The surface covered by this nanobody lay across helices of the N-acetylglucosaminyldiphosphoundecaprenol N-acetyl-beta-D-mannosaminyltransferase of Murimonas intestini, where a tryptophan and several aliphatic side chains sat among acidic and polar ones. All structures and binding effects described here were predicted by computation, and none was measured in a laboratory.

Target sequence: MSGKIDVLGVKIDNVTAQEAMEAAKEFLKTDTLSSVGTINGSVLLEAGQDEEYRHKIENLDLCVVTDRAVLDAAGITDAERRLEIEDNWFLISFLEYVAESGYSVTLLCGKKSDKPTFAGYISKHYPEMKLAGIFAAEDATQDDDSLVNLINGAGADVLVAAMRRPEQEEFLYANRQKLNAKLWLGIGDGIKGKNKSDGKSNFFEKLIEKTLFKRKVLKYQNEKGDK

Starting nanobody (VHH) sequence: QVQLQESGGGLVQAGGSLRLSCAASGRTSSIFSMGWFRQAPGKEREFVTAIRIISGITNYADSVKGRFTISRDNAKNTAYLQMNSLKPEDTAVYYCAGGERPRGLGPEDYDYWGQGTQVTVSS

Backbone model:
């Protein structure tokens, strides 16, 4: 592993897709829950301003960068690293591995209305995947325990969470000791809403987020360099 | 960018075995998938097998399942095709292919091609 990098005061792993996949395979061999999370510029902007969220991000067992702007901020300009991030090499390789290797998977999303979209994406792209359950945070009645009971009742090896941030990491942090699985993969809720209209909206939204992220990185580097 | 070079082709009797190699050079870390295709005279190039470099997942055409095995040596950036129980129908030019993107298994899904190596299976 290449070790930790510091972006906006947040310490995250610097791993290639191959290194991340190797680590994930080792996590799947253990009986304790290991946590993997994808990291983009939006996550780092929030974690840089919120110490509690930063702590949750830094306590992930593995961070996988999914945003080219984060590599740029860390001074990593390797074209192959950028290619693997832009084409989601880790996520695709991980999902096809668990599907073909026979691991059971439970899908978690935030809203009940997201279940068909998430399940549909998985069915289309990973038809051999053994789905143990599909649950939403909204399926919880009054507290996290009802969702934890649904998850544990399904008994999957792998939990793939596509929930809003920071709620995704808050749920993991609060319930890690109660969850009965081998690997948690948190990818955020970016799966929903990909169509022509969303594409145009997403373009402007991504442009604004990248601009804000770049400004924050420059400010941080200038303050760090003054010290 | 990426260059692919096949080796190991030749003439073999039915029931025999051959091992093909495909050495990748250049920007080999940009390769997501390596595969083998074959083309018999007068036929279209057809998929034989592929391996996804990161996941290690393999795919096989039905006609070669159980007889052919793809593997990869990460240290040498080389993919291998072990062909056992060869039949005259396996006679073809075998092409190594490499792809940068997670796509399907058709020839259009691969970006880099070797020049091919002849495999001839006599009865």
């Amino acid at each position: 592993m290449s070790g930790k990098i510091d972006v906006l005061g947040v310490k995250i792993d610097n791993v290639t897709a191959q290194e991340a996949m190797e680590a994930a395979k080792e996590f799947l061999k253990t009986d304790t829950l290991s946590s993997v999370g994808t990291i983009n510029g939006s996550v780092l902007l929030e974690a840089g301003q919120d110490e509690e969220y930063r702590h949750k991000i830094e306590n992930l067992d593995l961070c996988v960068v999914t945003d080219r702007a984060v590599l740029d901020a860390a001074g990593i300009t390797d074209a192959e690293r950028r290619l693997e991030i832009e084409d989601n090499w880790f996520l695709i390789s991980f999902l096809e591995y668990v599907a073909e290797s026979g691991y059971s998977v439970t899908l978690l999303c935030g809203k009940k209305s997201d279940k068909p979209t998430f399940a549909g994406y998985i069915s289309k792209h990973y038809p051999e995947m053994k789905l143990a359950g599909i649950f939403a945070a909204e399926d919880a009645t009054q507290d996290d325990d009802s969702l934890v009971n649904l998850i544990n009742g399904a008994g999957a090896d792998v939990l793939v969470a596509a929930m809003r941030r920071p709620e995704q990491e808050e749920f993991l942090y609060a319930n890690r000791q109660k969850l009965n699985a081998k690997l948690w993969l948190g990818i955020g809720d970016g799966i929903k809403g990909k169509n022509k209209s969303d594409g145009k909206s997403n373009f402007f939204e991504k442009l604004i987020e990248k601009t804000l992220f770049k400004r924050k990185v420059l400010k941080y580097q200038n303050e760090k360099g003054d010290k | 960018q990426v260059q692919l070079q096949e080796s190991g082709g030749g003439l073999v009797q039915a029931g025999g075995s051959l091992r093909l190699s495909c050495a990748a050079s250049g920007r080999t870390s940009s390769i997501f998938s390596m595969g083998w295709f074959r083309q018999a005279p007068g036929k279209e190039r057809e998929f034989v097998t592929a391996i996804r470099i990161i996941s290690g997942i393999t795919n096989y055409a039905d006609s070669v399942k159980g007889r052919f095995t793809i593997s990869r040596d990460n240290a040498k950036n080389t993919a291998y095709l072990q062909m056992n129980s060869l039949k005259p129908e396996d006679t073809a030019v075998y092409y190594c292919a490499g792809g940068e993107r997670p796509r399907g298994l058709g020839p259009e899904d691969y970006d880099y091609w070797g020049q091919g190596t002849q495999v001839t299976v006599s009865s």

Residues were numbered sequentially along each chain rather than by an antibody scheme. Each variant was made from the current lead, the best design up to that point, and compared with it.

The first variant combined S29D and F32W in CDR1. Binder S29 had only grazed target E80 and W89, while F32 had rested against W89. Predicted affinity for the target after these substitutions was greatly reduced, and the starting design remained the lead. No reliable pose emerged. An aspartate may have been repelled by target E80, or a tryptophan may have been too bulky beside W89, but the two effects could not be separated.

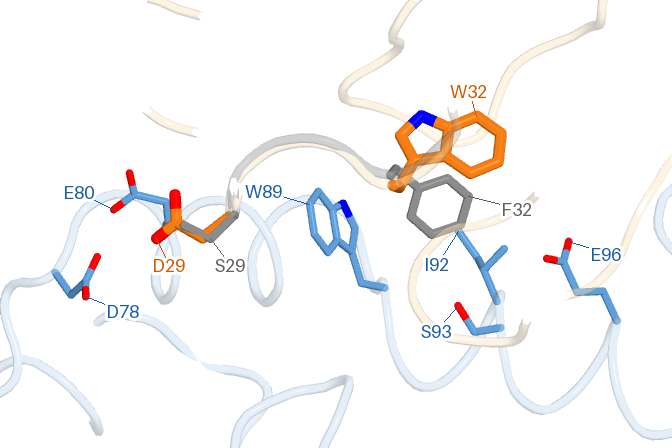
S29D and F32W laid onto the earlier pose near target E80, W89 and I92, with old side chains gray, new ones orange and target residues blue. Only one of the repeated predictions is pictured each time, with dashes for its possible hydrogen bonds; a bond that most other predictions lack is treated as absent in the text.

S30R and I31M also fell in CDR1. Binder S30 had lain at the fringe of target E80, L83 and W89, and I31 had brushed W89. Once the pair was introduced, the modelled interaction strengthened, and both substitutions were carried forward. R30 now lay against target E80, whereas M31 remained marginal to W89. A long, positive side chain plausibly suited this acidic edge, although no salt bridge was seen and the methionine may also have contributed.

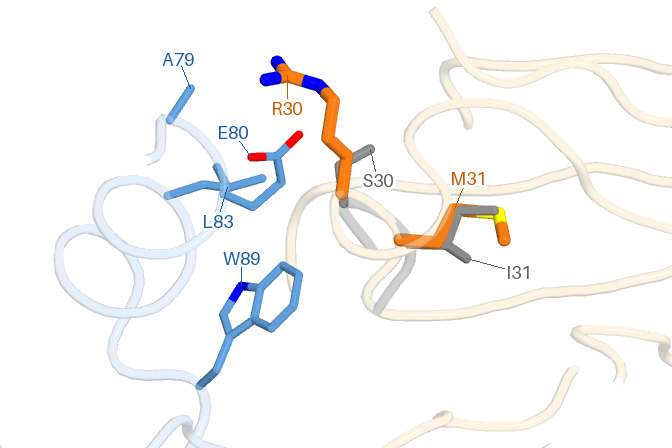
S30R and I31M beside target A79, E80, L83 and W89.

F32T was paired with I54S in CDR2. Binder F32 had leaned on target W89, and I54 had nestled among target A17, Q18, M21, W89 and S93. The resulting binder was a far weaker predicted hit than the current lead and was set aside. It could not be placed on the target with confidence. Both changes exchanged a hydrophobic side chain for a smaller, polar one, which probably removed much of the nonpolar cover around target W89.

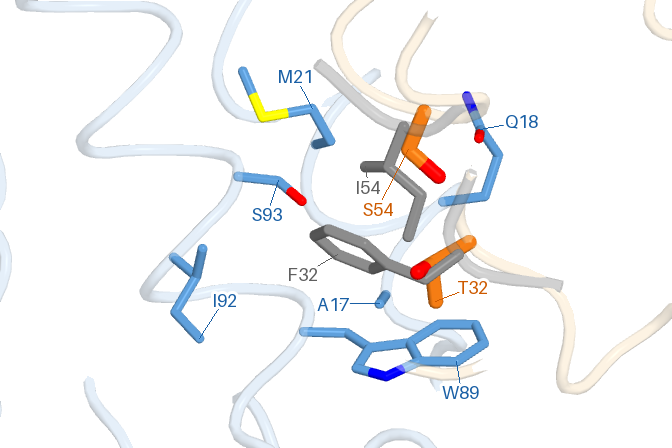
F32T and I54S laid onto the earlier pose near target A17, M21, W89 and I92.

I54V and I57L were conservative changes in CDR2. Binder I54 had occupied the patch around target M21 and W89, and I57 had lain along target E96 and E100. In computed binding, this variant was impaired, and the lead was retained. V54 no longer reached target Q18, while L57 kept both neighbours. Elsewhere, binder S55 gained a backbone hydrogen bond to target K25 but lost its bond to E96, and binder R30 came away from target E80. Small changes in side-chain shape thus seemed to affect how the loops were seated.

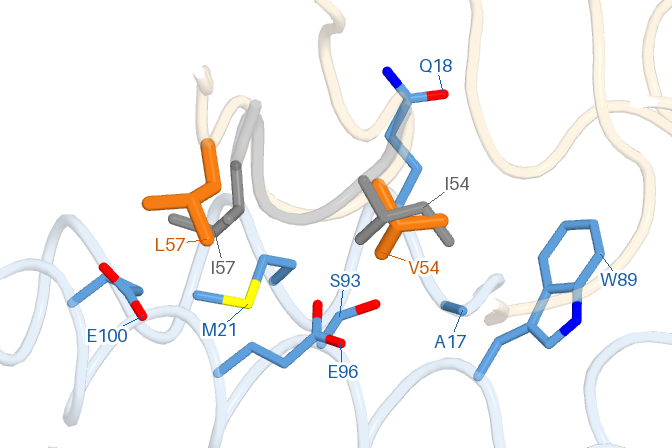
I54V and I57L among target Q18, M21, W89, E96 and E100.

R52N in CDR2 and R101S in CDR3 replaced two arginines. Binder R52 had formed a salt bridge with target E96. Binder R101, bridged to target D87 in the starting design, had only skimmed it in the current lead. Predicted affinity after these substitutions was improved, and both were kept. N52 hydrogen-bonded to target S93 and E96, binder S101 stayed peripheral to D87, and the backbone of binder S55 gained a hydrogen bond to target K25. A compact amide may have fitted this helix better than a long charged group, though its share of the gain was not isolated.

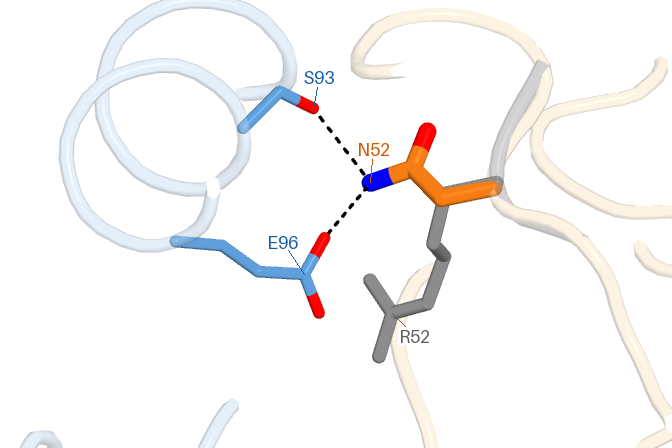
R52N beside target S93 and E96, with the old binder laid onto the new pose.

Another variant carried R30K and I53T. Binder R30 had pressed against target E80, and I53 in CDR2 had made glancing contact with target Q18. Once these were introduced, the predicted interaction weakened sharply, and neither was adopted. Without a dependable pose, contacts could not explain the result. Lysine preserved the charge, so the loss may have reflected the shape of arginine, a role for I53 in supporting its loop, or both.

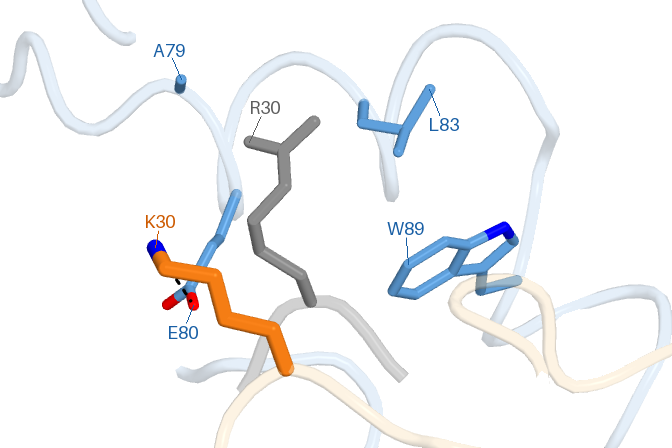
R30K near target A79, E80, L83 and W89.

R30Y was combined with R103E in CDR3. Binder R30 had contacted target E80, while R103 had lain against target K214 despite their like charges. This binder was computed to be a much weaker hit than the current lead, which stayed in place. No credible complex was obtained. Charge reversal beside K214 looked favorable on paper, but any benefit was apparently outweighed, perhaps by the tyrosine or by adding an acid near a largely acidic site.

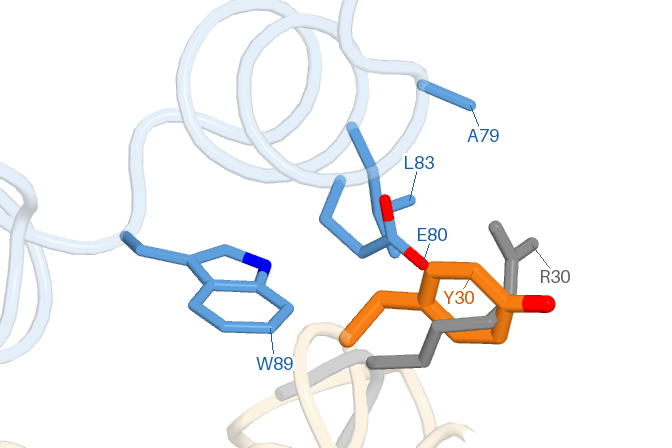
R30Y laid onto the earlier pose near target E80, L83 and W89.

S55G and E100M altered two polar binder residues. S55 had touched target S93 and hydrogen-bonded to K25 and E96. The binder's own E100, in CDR3, had rested on target L83 and made a backbone hydrogen bond to W89. In modelled binding, the variant was severely impaired and was discarded. Its position on the target was uncertain. Glycine removed a hydroxyl and may have loosened CDR2, while methionine may have disturbed the seating of CDR3.

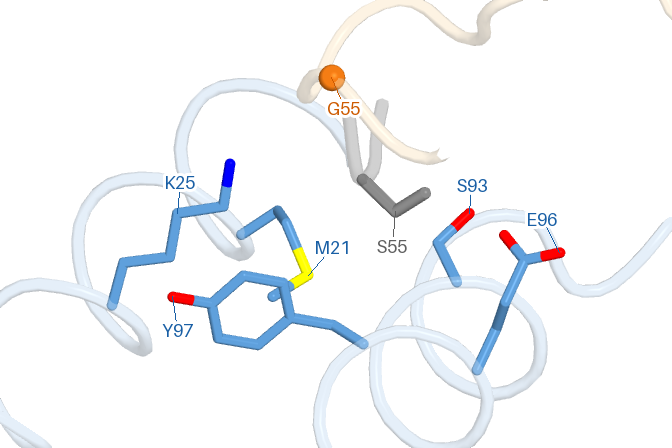
S55G laid onto the earlier pose near target K25, S93 and E96.

M31F and G104R enlarged two peripheral binder residues. M31 had grazed target W89, and G104 in CDR3 had just reached target K214 and R215. Predicted affinity after the pair was essentially unchanged, so the lead stood. F31 still made little contact with W89, but R104 formed a salt bridge with target E96 and the pose shifted. Binder N74 gained a hydrogen bond to target Q18, while binder R27 lost its salt bridge with target E80. The gains and the loss may have roughly cancelled.

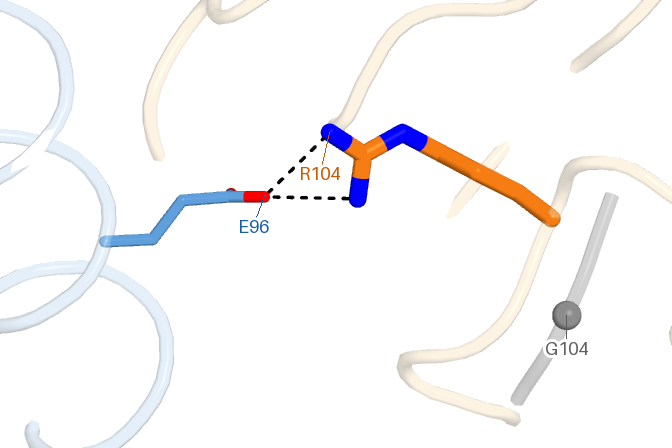
G104R and target E96, with the old binder laid onto the new pose.

M31L and G104S revisited the same positions, where the methionine had lightly met target W89 and the glycine target K214 and R215. Once they were introduced, the computed interaction strengthened, and this variant became the current lead. L31 remained at the margin of W89, and S104 had no persistent target contact, so the contacts did not explain the improvement. One possibility was that replacing glycine steadied CDR3.

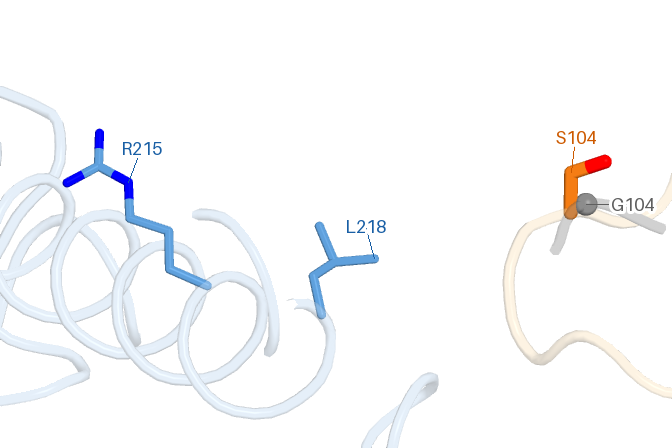
G104S with target R215 and L218.

I57K was tried with P102Y in CDR3. Binder I57 had lain across target E96, Y97 and E100, and P102 had fitted against target D87 and I92. The binder bearing both was a far weaker predicted hit than the current lead and was dropped. No pose could be trusted. Although lysine complemented the nearby glutamates in charge, it gave up a branched nonpolar surface, and tyrosine replaced a small, rigid ring with a bulky side chain. Either could have been responsible.

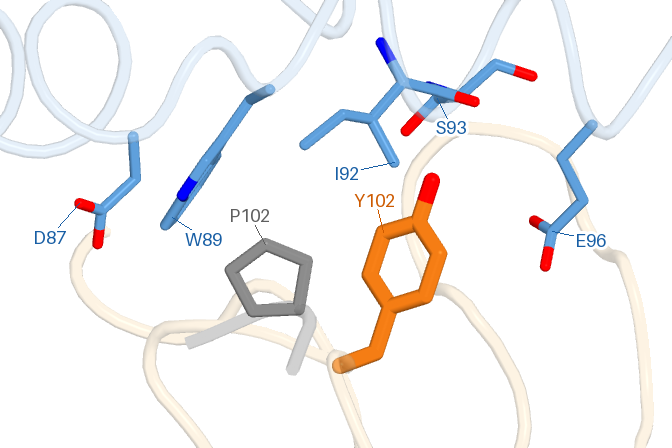
P102Y laid onto the earlier pose near target D87, W89 and I92.

L31S was combined with I54V. Binder L31 had brushed target W89, and I54 had contacted target A17, Q18, M21, W89 and S93. In predicted binding, this variant was heavily impaired, and the lead was unchanged. Both new residues kept the same neighbours, yet binder R27 lost its salt bridge to target E80 and binder E100 parted from target L83. Both variants containing V54 had fared poorly, suggesting a preference for the larger isoleucine, although neither tested valine alone. A polar residue at position 31 may also have unsettled CDR1.

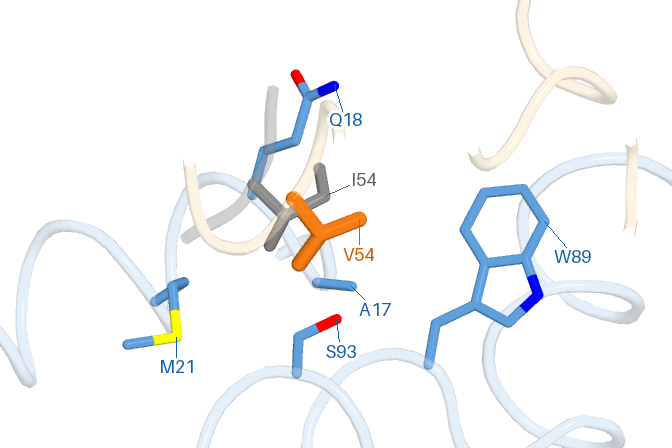
I54V among target A17, Q18, M21, W89 and S93.

R30G and P102F were introduced together. Binder R30 had by then rested on target E80 and L83, and P102 on target D87 and I92. With these substitutions, the modelled interaction weakened greatly, and neither was retained. G30 made only faint contact with target E80, L83 and W89. F102 kept I92 but lost D87, and binder E100 again left target L83. The likely cost was thinner packing from target E80 to D87, to which both changes could have contributed.

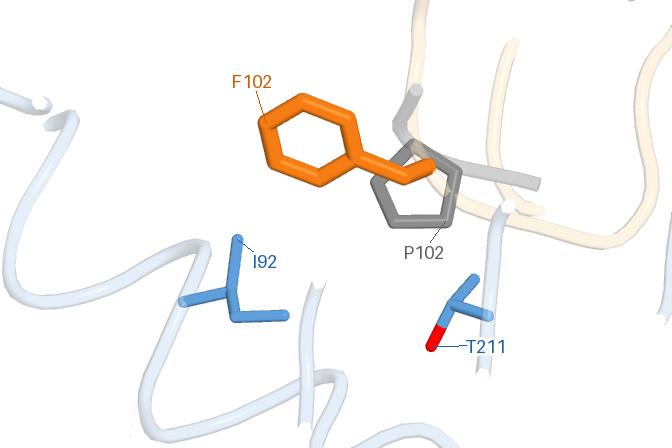
P102F near target I92 and T211, with the old binder laid onto the new pose.

L31I was paired with N52S. Binder L31 had skirted target W89, and N52 had hydrogen-bonded to target S93 and E96. Computed affinity after these substitutions was sharply reduced, and the lead was kept. The variant had no well-defined pose. Because I31 had been tolerated in the starting design, suspicion fell more on the serine, which may have been too short to reach E96 as asparagine and arginine had.

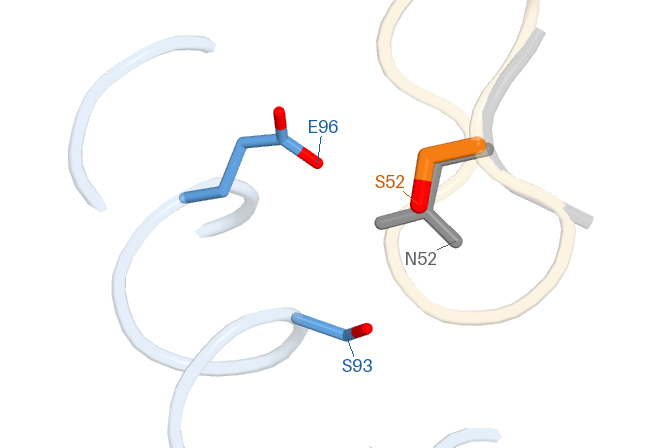
N52S laid onto the earlier pose beside target S93 and E96.

F32V and I57V shortened two hydrophobic binder side chains. F32 had contacted target W89, and I57 had spanned target E96, Y97 and E100. In predicted binding, the variant was impaired and was not carried forward. V32 still met W89, and V57 kept both glutamates but lost Y97. The valines probably preserved the nonpolar character of these contacts while burying less surface.

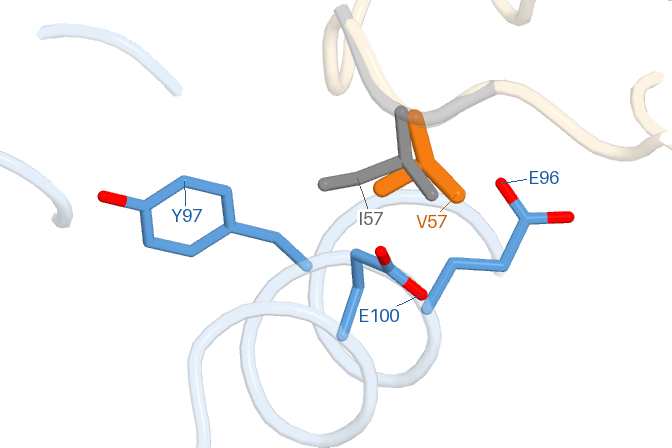
I57V beside target E96, Y97 and E100, with the old binder laid onto the new pose.

The best design overall was the lead established by M31L and G104S, which differed from the start by S30R, I31L, R52N, R101S and G104S. It was predicted to bind far better than the starting nanobody, and its interface was modelled with confidence.

Final sequence: QVQLQESGGGLVQAGGSLRLSCAASGRTSRLFSMGWFRQAPGKEREFVTAINIISGITNYADSVKGRFTISRDNAKNTAYLQMNSLKPEDTAVYYCAGGESPRSLGPEDYDYWGQGTQVTVSS

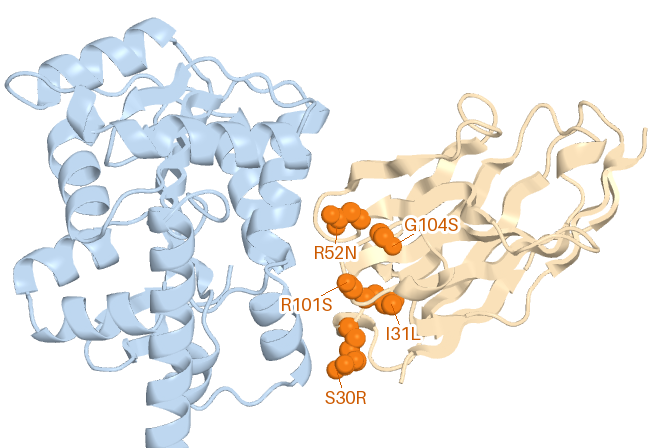
The whole final complex, with the target pale blue, the binder pale orange and the side chains that differ from the start as orange spheres.

Taken together, the predictions favored a binder that covered the region around target W89 with ample hydrophobic side chains: F32 against the tryptophan, I54 in the patch it formed with A17 and M21, and I57 reaching Y97. Compact P102 suited target D87 and I92. Beside these, the predictions favored neutral hydrogen-bonding residues, with binder N52 engaging target S93 and E96 and binder S55 engaging K25 and E96. At the acidic edge, binder R27 supplied a salt bridge to target E80, supported by packing from S29 and R30, while binder E100 held target L83 and W89. Leucine at binder position 31 and serines at 101 and 104 accompanied gains despite little direct contact.

Since substitutions always came in pairs, these preferences remained inferences. The predictions disfavored variants that shrank binder F32, I54 or I57 or made them polar, placed an aromatic residue at 102, shortened N52 or S55, or replaced R30. They also gave little support to choosing residues by charge alone, favoring instead close packing and well-placed hydrogen bonds, even on this acidic surface.